Designing a nanobody against a cupin type-2 domain protein

How can one binder cover both an oily surface and a charged one? The site on this cupin type-2 domain-containing protein places hydrophobic side chains on strands beside glutamates on loops. Nonpolar groups generally benefit from burial, whereas carboxylates give up their water reluctantly unless they find polar partners.

Nothing here comes from a binding experiment: structures and outcomes alike are computed.

Target sequence: MARTDCSPFDDVAMEFSDPATGGPVLRTMACWIQLIRPGVRTRAHRHTSSAVFHVFQGEGYTVIDGQKFEWREGDFFVVPTWAWHEFANQGPEEAILFSIQDIPVMKSLALYRDEAYEEHSGHQPVTSTFSC

Starting nanobody, 117 residues: DVQLVESGGGVVQPGGSLRLSCVASGYPFSLLFFGWYRQAPGKEREKVAHINARGDAYYADSAKGRFTISRDESKNTVYLQMNSLRPEDTAAYYCRALNLERFAKYWGQGTLVTVSS

Computed backbone of the complex, before any changes:
Amino acid sequence: MARTDCSPFDDVAMEFSDPATGGPVLRTMACWIQLIRPGVRTRAHRHTSSAVFHVFQGEGYTVIDGQKFEWREGDFFVVPTWAWHEFANQGPEEAILFSIQDIPVMKSLALYRDEAYEEHSGHQPVTSTFSC
Amino acid sequence: DVQLVESGGGVVQPGGSLRLSCVASGYPFSLLFFGWYRQAPGKEREKVAHINARGDAYYADSAKGRFTISRDESKNTVYLQMNSLRPEDTAAYYCRALNLERFAKYWGQGTLVTVSS
């Protein structure tokens, strides 16, 4: 693992790097892996970047703007721009999520913003539930 | 790429113990995550235990307190120590390796455990 520190929003996260530059794999897109430990519910936040996630291992859910999306190994889901999102691991092992994110574009245009969800102890009220 | 060879399955009486082994080759062992899974006849394959590259172990509720996953770097081997075995533990047991650097999963061929009563 490139990082050992835990984030309240992403748990254990690592970015894949371009070996030639040390930066994101592409000028416009970054690839990330997140490890979410069993029993963890991350705190909600939003950012201007968007992401496509793939569930490499595990099962759990993501709440996106109050909508709960249950996922399991092999599923894909999208976190759109400026959407509140939080992850929860419902399995007995680390959940491993891969994502492709447009963070480099947002930063190069000086449009990147990040904001924590402060209500309800950092967890969104759920209004709908979906399975991926 | 990564090859996994399980061993240690067999027939045992209820209350007995077995130690499963999974020998890994084809990639640096210290960089791999491992898990043990099992599949009973007519059931879906289920997770039993997982151990990451740092040696942190996680267990399914059905395994907690009875099973111990461990890794031995000197032998490139992952173990599942199974104690207090019950008839419901009867299944084919599979070792799985994860290579996060290559975004790949590998499975062994499995080893059969039968707990007869």
């Amino acid at each position: 693992m490139a990082r050992t520190d835990c984030s309240p929003f992403d748990d254990v996260a690592m970015e894949f790097s371009d070996p030639a530059t040390g930066g994101p794999v592409l000028r416009t897109m970054a690839c990330w892996i997140q490890l979410i430990r069993p029993g963890v519910r991350t705190r909600a936040h939003r950012h201007t970047s968007s992401a496509v996630f793939h569930v490499f291992q595990g099962e759990g859910y993501t709440v996106i703007d109050g909508q709960k999306f249950e996922w399991r190994e092999g599923d894909f889901f999208v976190v759109p721009t400026w959407a509140w999102h939080e992850f929860a691991n419902q399995g007995p092992e680390e959940a491993i999520l891969f994502s492709i994110q447009d963070i480099p574009v947002m930063k190069s245009l000086a449009l990147y913003r990040d904001e924590a969800y402060e209500e309800h102890s950092g967890h969104q009220p759920v209004t709908s539930t979906f399975s991926c | 790429d990564v090859q996994l060879v399980e061993s240690g399955g067999g027939v045992v009486q209820p209350g007995g113990s077995l130690r499963l082994s999974c020998v890994a080759s084809g990639y640096p062992f210290s960089l791999l995550f491992f898990g043990w899974y099992r599949q009973a006849p007519g059931k879906e394959r289920e997770k039993v235990a997982h151990i990451n590259a740092r040696g942190d172990a996680y267990y399914a509720d059905s395994a907690k307190g009875r099973f111990t996953i461990s890794r031995d770097e000197s032998k490139n081997t992952v173990y599942l120590q199974m104690n207090s075995l019950r008839p419901e533990d009867t299944a084919a047991y599979y070792c799985r390796a994860l290579n996060l650097e290559r975004f790949a999963k590998y499975w062994g061929q499995g080893t059969l455990v039968t707990v007869s009563s």

Numbering runs sequentially along each chain and follows no antibody scheme. Mutations are always in the binder, and each design is built on and compared with the running best, initially the starting nanobody.

1. What follows when Leu31 in CDR1 is mutated to Gly? Result: The mutation is predicted to strengthen binding, and Gly31 joins the running best. Neither leucine nor glycine keeps steady contact with the target, so contacts do not explain the gain. Glycine may let the loop settle differently.

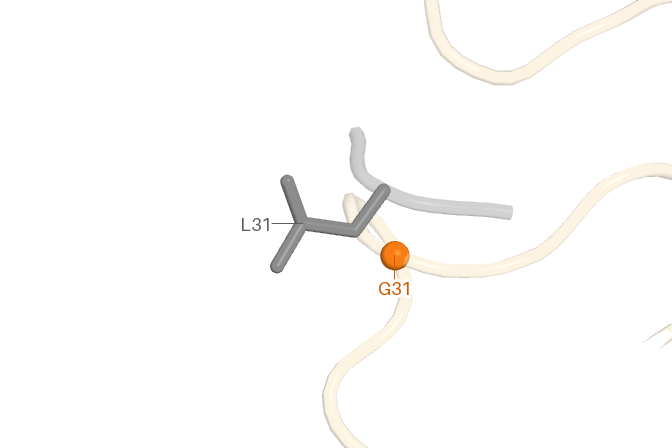
Leu31 to Gly, with the old side chain gray and the new orange; target residues are blue in these close-ups, though none is near enough to appear here. Here and below, any dashes link polar atoms that lie close in one sampled model; the discussion ignores those that don't recur across predictions.

2. What does Phe103 to Glu do in CDR3? Result: The predicted loss is large, and Phe103 stays. Its ring lies against target His54, Phe56 and Phe98, whereas with glutamate the nanobody cannot be placed reliably. Burying a carboxylate among these rings probably costs too much lost hydration.

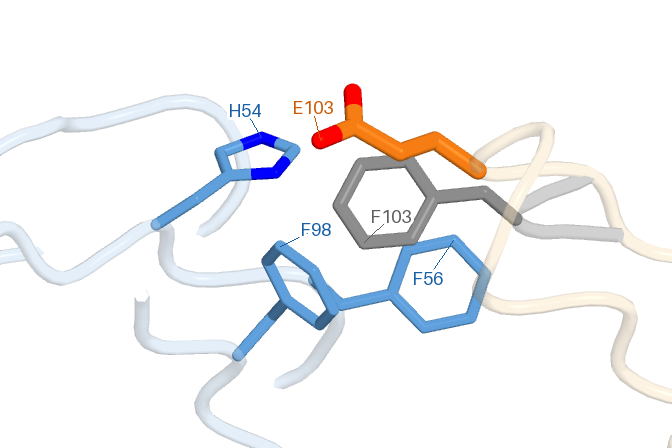
Phe103 to Glu, with target His54, Phe56 and Phe98.

3. How does Arg54 to Tyr, in CDR2, fare? Result: It is predicted to destabilize the complex severely and is set aside. Arg54 has no lasting target contact at this stage, yet the tyrosine design finds no dependable binding position. The contacts leave this unexplained, although removing positive charge could matter at an acidic site.

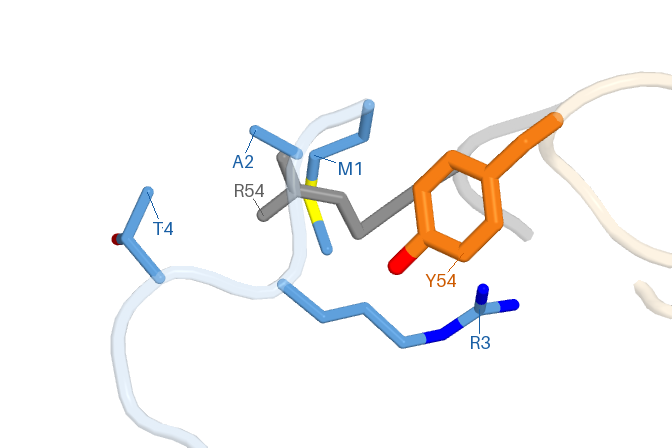
Arg54 to Tyr, with target Met1, Ala2, Arg3 and Thr4.

4. And Asp56 to Tyr, in the same loop? Result: This mutation is expected to hurt badly, so Asp56 remains. The aspartate holds no steady contact with the target, but with tyrosine the modelled arrangement becomes uncertain. No lost contact accounts for that.

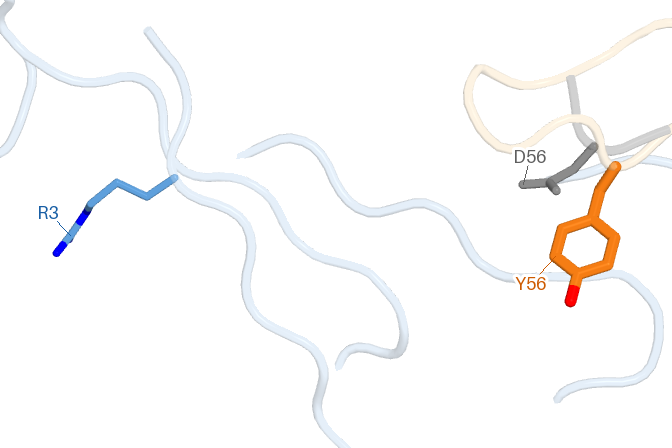
Asp56 to Tyr, with target Arg3.

5. What happens when Phe33 in CDR1 becomes Glu? Result: The modelled interface deteriorates, and the running best is unchanged. Phe33 rests on target Leu35 and Ile96; glutamate gives up that packing and brings its negative charge near target Glu94, a likely repulsion. Binder His50 loses its hydrogen bond to that glutamate, and both it and binder Asn52 stop packing there. A new salt bridge from binder Arg54 to target Glu94, and packing of binder Tyr58 on target Glu93, evidently do not compensate.

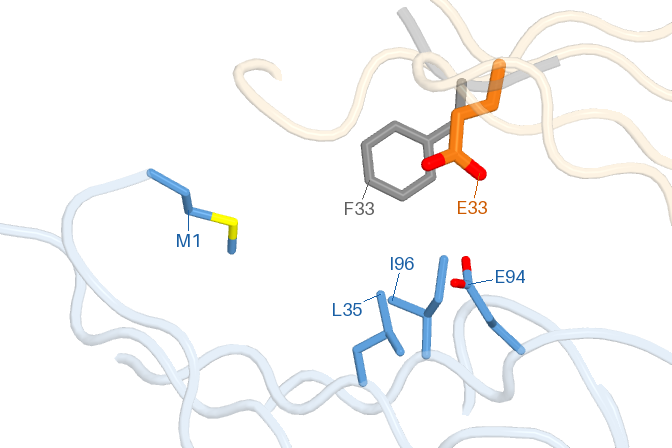
Phe33 to Glu, with target Met1, Leu35, Glu94 and Ile96.

6. What about Phe33 to Ile? Result: Binding is predicted to weaken sharply, and Phe33 is retained. The ring's fit against target Leu35 and Ile96 gives way to a complex with no trustworthy geometry. Being hydrophobic seems insufficient here: a shorter, branched side chain may lack the reach or shape of a ring.

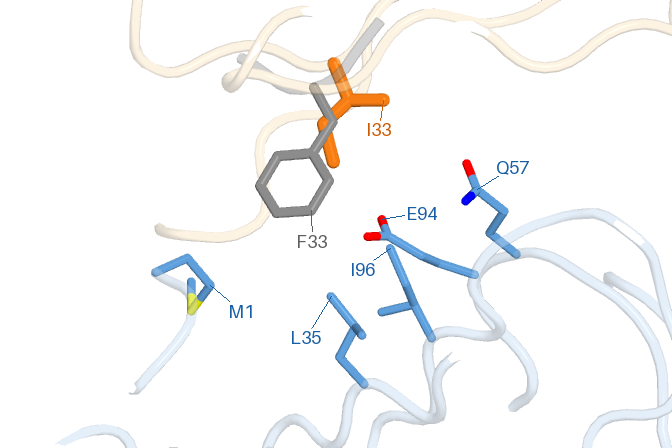
Phe33 to Ile, with target Met1, Leu35, Gln57, Glu94 and Ile96.

7. Back in CDR3, what comes of Phe103 to Met? Result: The modelled interface improves, and Met103 enters the running best. Methionine keeps the contacts with target Phe56 and Phe98, leaves target His54, and reaches target Phe16 and Ile33. A flexible nonpolar chain probably follows this hydrophobic surface better than a rigid ring does.

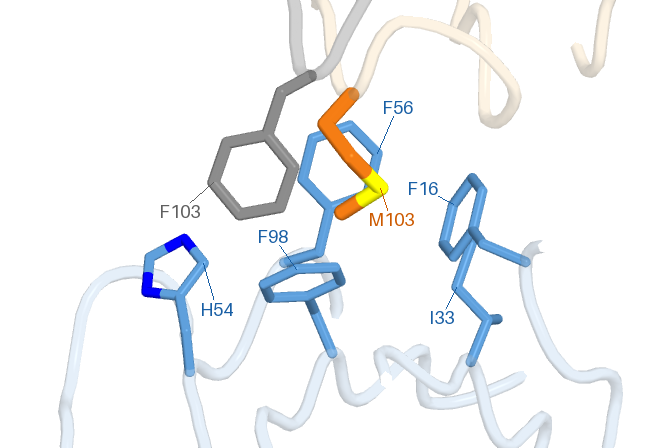
Phe103 to Met, with target Phe16, Ile33, His54, Phe56 and Phe98.

8. How do Phe33 to Tyr in CDR1 and Glu101 to Ser in CDR3 act together? Result: The pair gives a predicted loss and is dropped. Tyrosine still meets target Leu35 but no longer target Ile96, while serine, like the glutamate before it, only grazes target Phe16. The added hydroxyl may shift the ring, but this design cannot separate the two mutations.

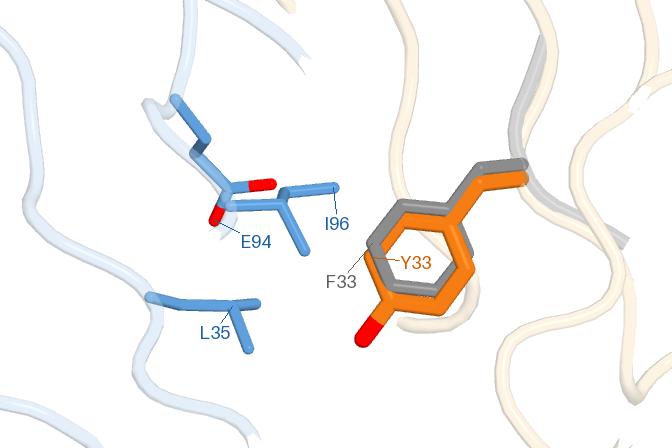
Phe33 to Tyr, with target Leu35, Glu94 and Ile96.

9. What if CDR3 takes both Leu98 to Val and Leu100 to Arg? Result: The combination is predicted to weaken binding greatly, so both leucines stay. Each lies against target Phe56, and Leu100 also covers target Ile96; the mutant has no convincing placement. Shortening one side chain or charging the other could each spoil this nonpolar packing.

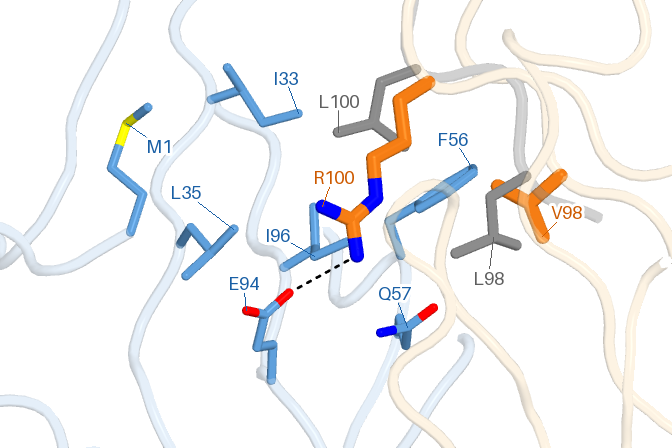
Leu98 to Val and Leu100 to Arg, with target residues including Leu35, Phe56, Gln57 and Ile96.

10. What is the effect of Phe33 to Trp in CDR1 with His50 to Gly in CDR2? Result: Together they are predicted to stabilize the complex, and both pass into the running best. Tryptophan keeps target Leu35 and Ile96 and extends to target Glu94. His50 had packed against target Glu93 and Glu94 and hydrogen-bonded to the latter; glycine merely brushes target Glu93. Binder Arg54 gains a salt bridge to target Glu94, while binder Tyr58 trades target Pro38 and Glu94 for Pro92. Removing histidine may make room for the larger ring, though neither mutation can be credited alone.

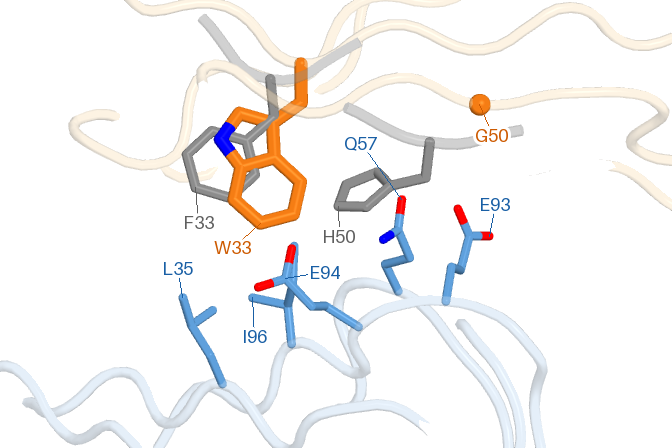
Phe33 to Trp and His50 to Gly, with target Leu35, Gln57, Glu93, Glu94 and Ile96.

11. Where does Tyr58 to Ile, in CDR2, lead? Result: The modelled interface deteriorates markedly, and Tyr58 is kept. Tyrosine spans target Pro92 and Glu93, but isoleucine touches only the glutamate, and binder Leu98 also slips off target Gln57. Aromatic rings often stack well on proline, which may be what isoleucine cannot reproduce.

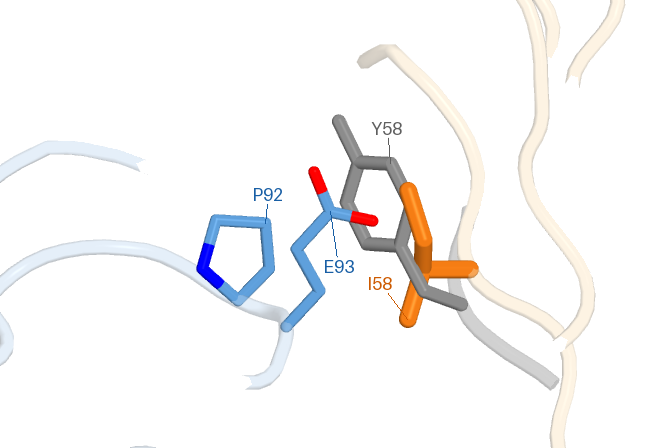
Tyr58 to Ile, with target Pro92 and Glu93.

12. How does the complex respond to Arg96 to Phe in CDR3? Result: A large predicted loss leaves the running best as it is. Arginine hydrogen-bonds to target Gln57 and forms a salt bridge with target Glu73; phenylalanine can do neither and makes no steady contact. Binder Lys47 and Leu98 also lose hold of target Gln57, suggesting that the arginine helps organize this polar cluster.

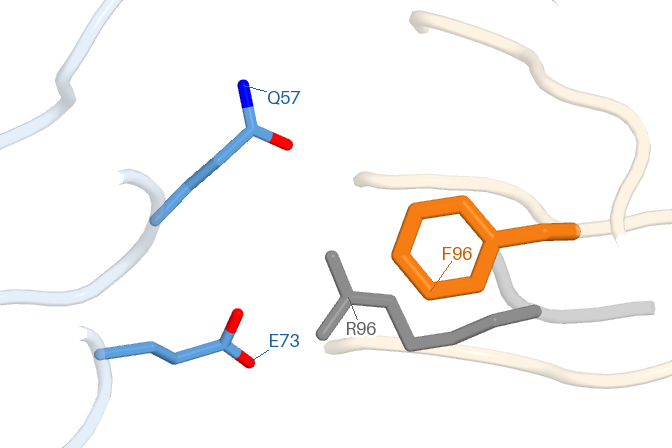
Arg96 to Phe, with target Gln57 and Glu73.

13. What does Leu98 to Asn bring to CDR3? Result: It is expected to hurt binding and is not carried forward. Leucine packs against target Phe56 and Gln57. Asparagine still touches the ring and now hydrogen-bonds to the glutamine, but binder Lys47 and Arg96 lose their own hydrogen bonds to it. The new bond appears to come at the expense of existing ones.

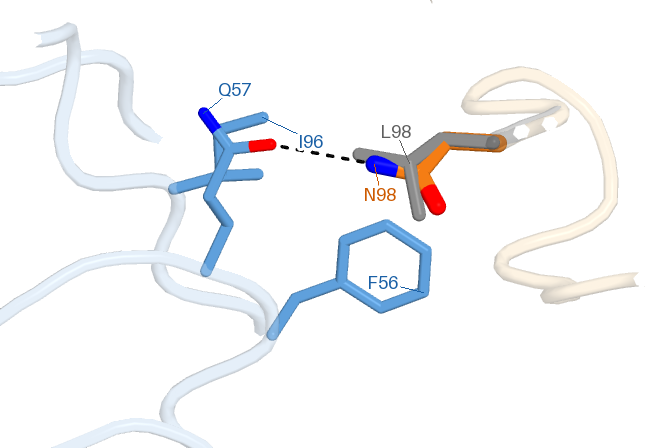
Leu98 to Asn, with target Phe56, Gln57 and Ile96.

14. What happens with Trp33 to Phe in CDR1 plus Glu101 to Gly in CDR3? Result: The pair is predicted to destabilize the complex substantially, and neither is adopted. The smaller ring keeps target Ile96 but loses target Leu35 and Glu94, and binder Arg54 loses its salt bridge to that glutamate. Glu101 skims target Met1 and Phe16, glycine only the latter. With Gly50 present, phenylalanine may leave space unfilled, but the mutation at 101 could also contribute.

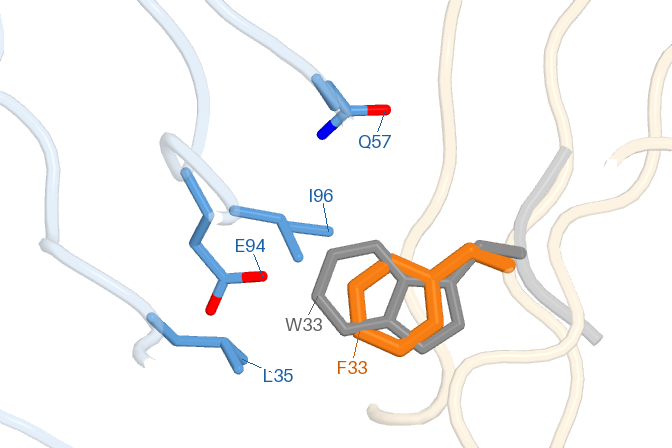
Trp33 to Phe, with target Leu35, Gln57, Glu94 and Ile96.

15. What about Glu101 to Tyr on its own? Result: Predicted binding weakens greatly, so Glu101 stays. Where glutamate only brushes target Met1 and Phe16, tyrosine packs against the methionine and hydrogen-bonds to its backbone. These added contacts do not explain the loss, and they show that touching more of the target need not help.

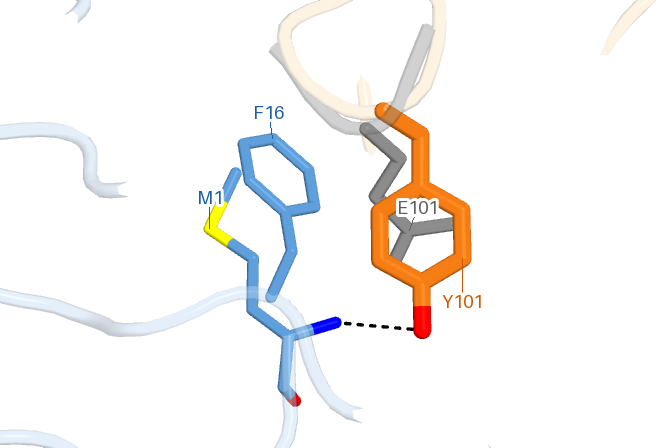
Glu101 to Tyr, with target Met1 and Phe16.

16. How do Gly50 to His in CDR2 and Met103 to Arg in CDR3 fare? Result: They are expected to hurt severely, and the running best stands. Gly50 scarcely meets target Glu93, while Met103 nestles among target Phe16, Ile33, Phe56 and Phe98; after mutation, no reliable complex emerges. Arginine would put charge into that oily patch, and histidine might crowd binder Trp33, so either could be responsible.

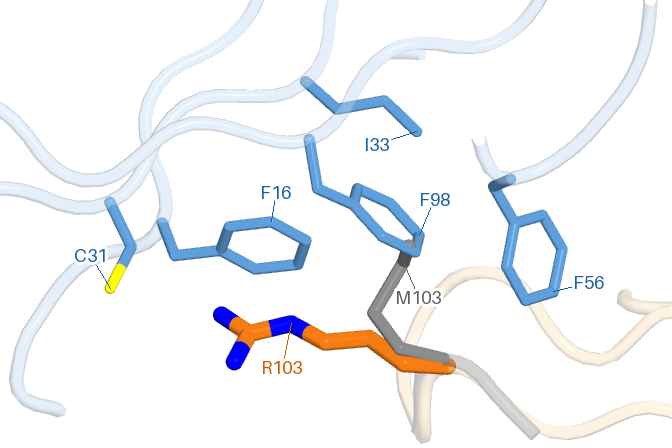
Met103 to Arg, with target Phe16, Cys31, Ile33, Phe56 and Phe98.

The overall best is design 10, carrying Leu31 to Gly, Phe33 to Trp, His50 to Gly and Phe103 to Met. Its predicted gain over the start is large, and its interface is modelled with confidence.

Final sequence: DVQLVESGGGVVQPGGSLRLSCVASGYPFSGLWFGWYRQAPGKEREKVAGINARGDAYYADSAKGRFTISRDESKNTVYLQMNSLRPEDTAAYYCRALNLERMAKYWGQGTLVTVSS

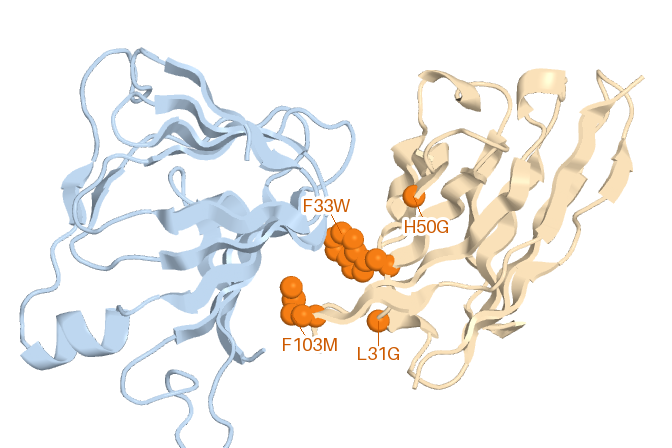
The final complex, with the target pale blue, the binder pale orange and the side chains that differ from the start as orange spheres.

What, then, does this target want? On its hydrophobic surface, the predictions favor well-fitted nonpolar side chains: binder Met103 among target Phe16, Ile33, Phe56 and Phe98, binder Leu98 on target Phe56, and binder Leu100 on target Ile96. Over target Leu35 and Ile96 they favor the large ring of binder Trp33, paired with Gly50. Binder Tyr58 supplies an aromatic face for target Pro92.

Around the polar rim, the models favor positive charges and hydrogen-bond donors. Binder Arg96 and Lys105 pair with target Glu73, binder Lys47 with target Glu93, and binder Arg54 and Asn52 with target Glu94. Binder Lys47 and Arg96 also hold target Gln57, while binder Lys105 bonds to the backbone of target Phe56.

Away from the main contacts, the predictions prefer glycine to leucine at binder position 31 and disfavor tyrosine at 54, 56 and 101. Above all, they argue against charge facing the oily patch, isoleucine in place of the rings at binder positions 33 and 58, and mutations that disturb the hydrogen bonds around target Gln57.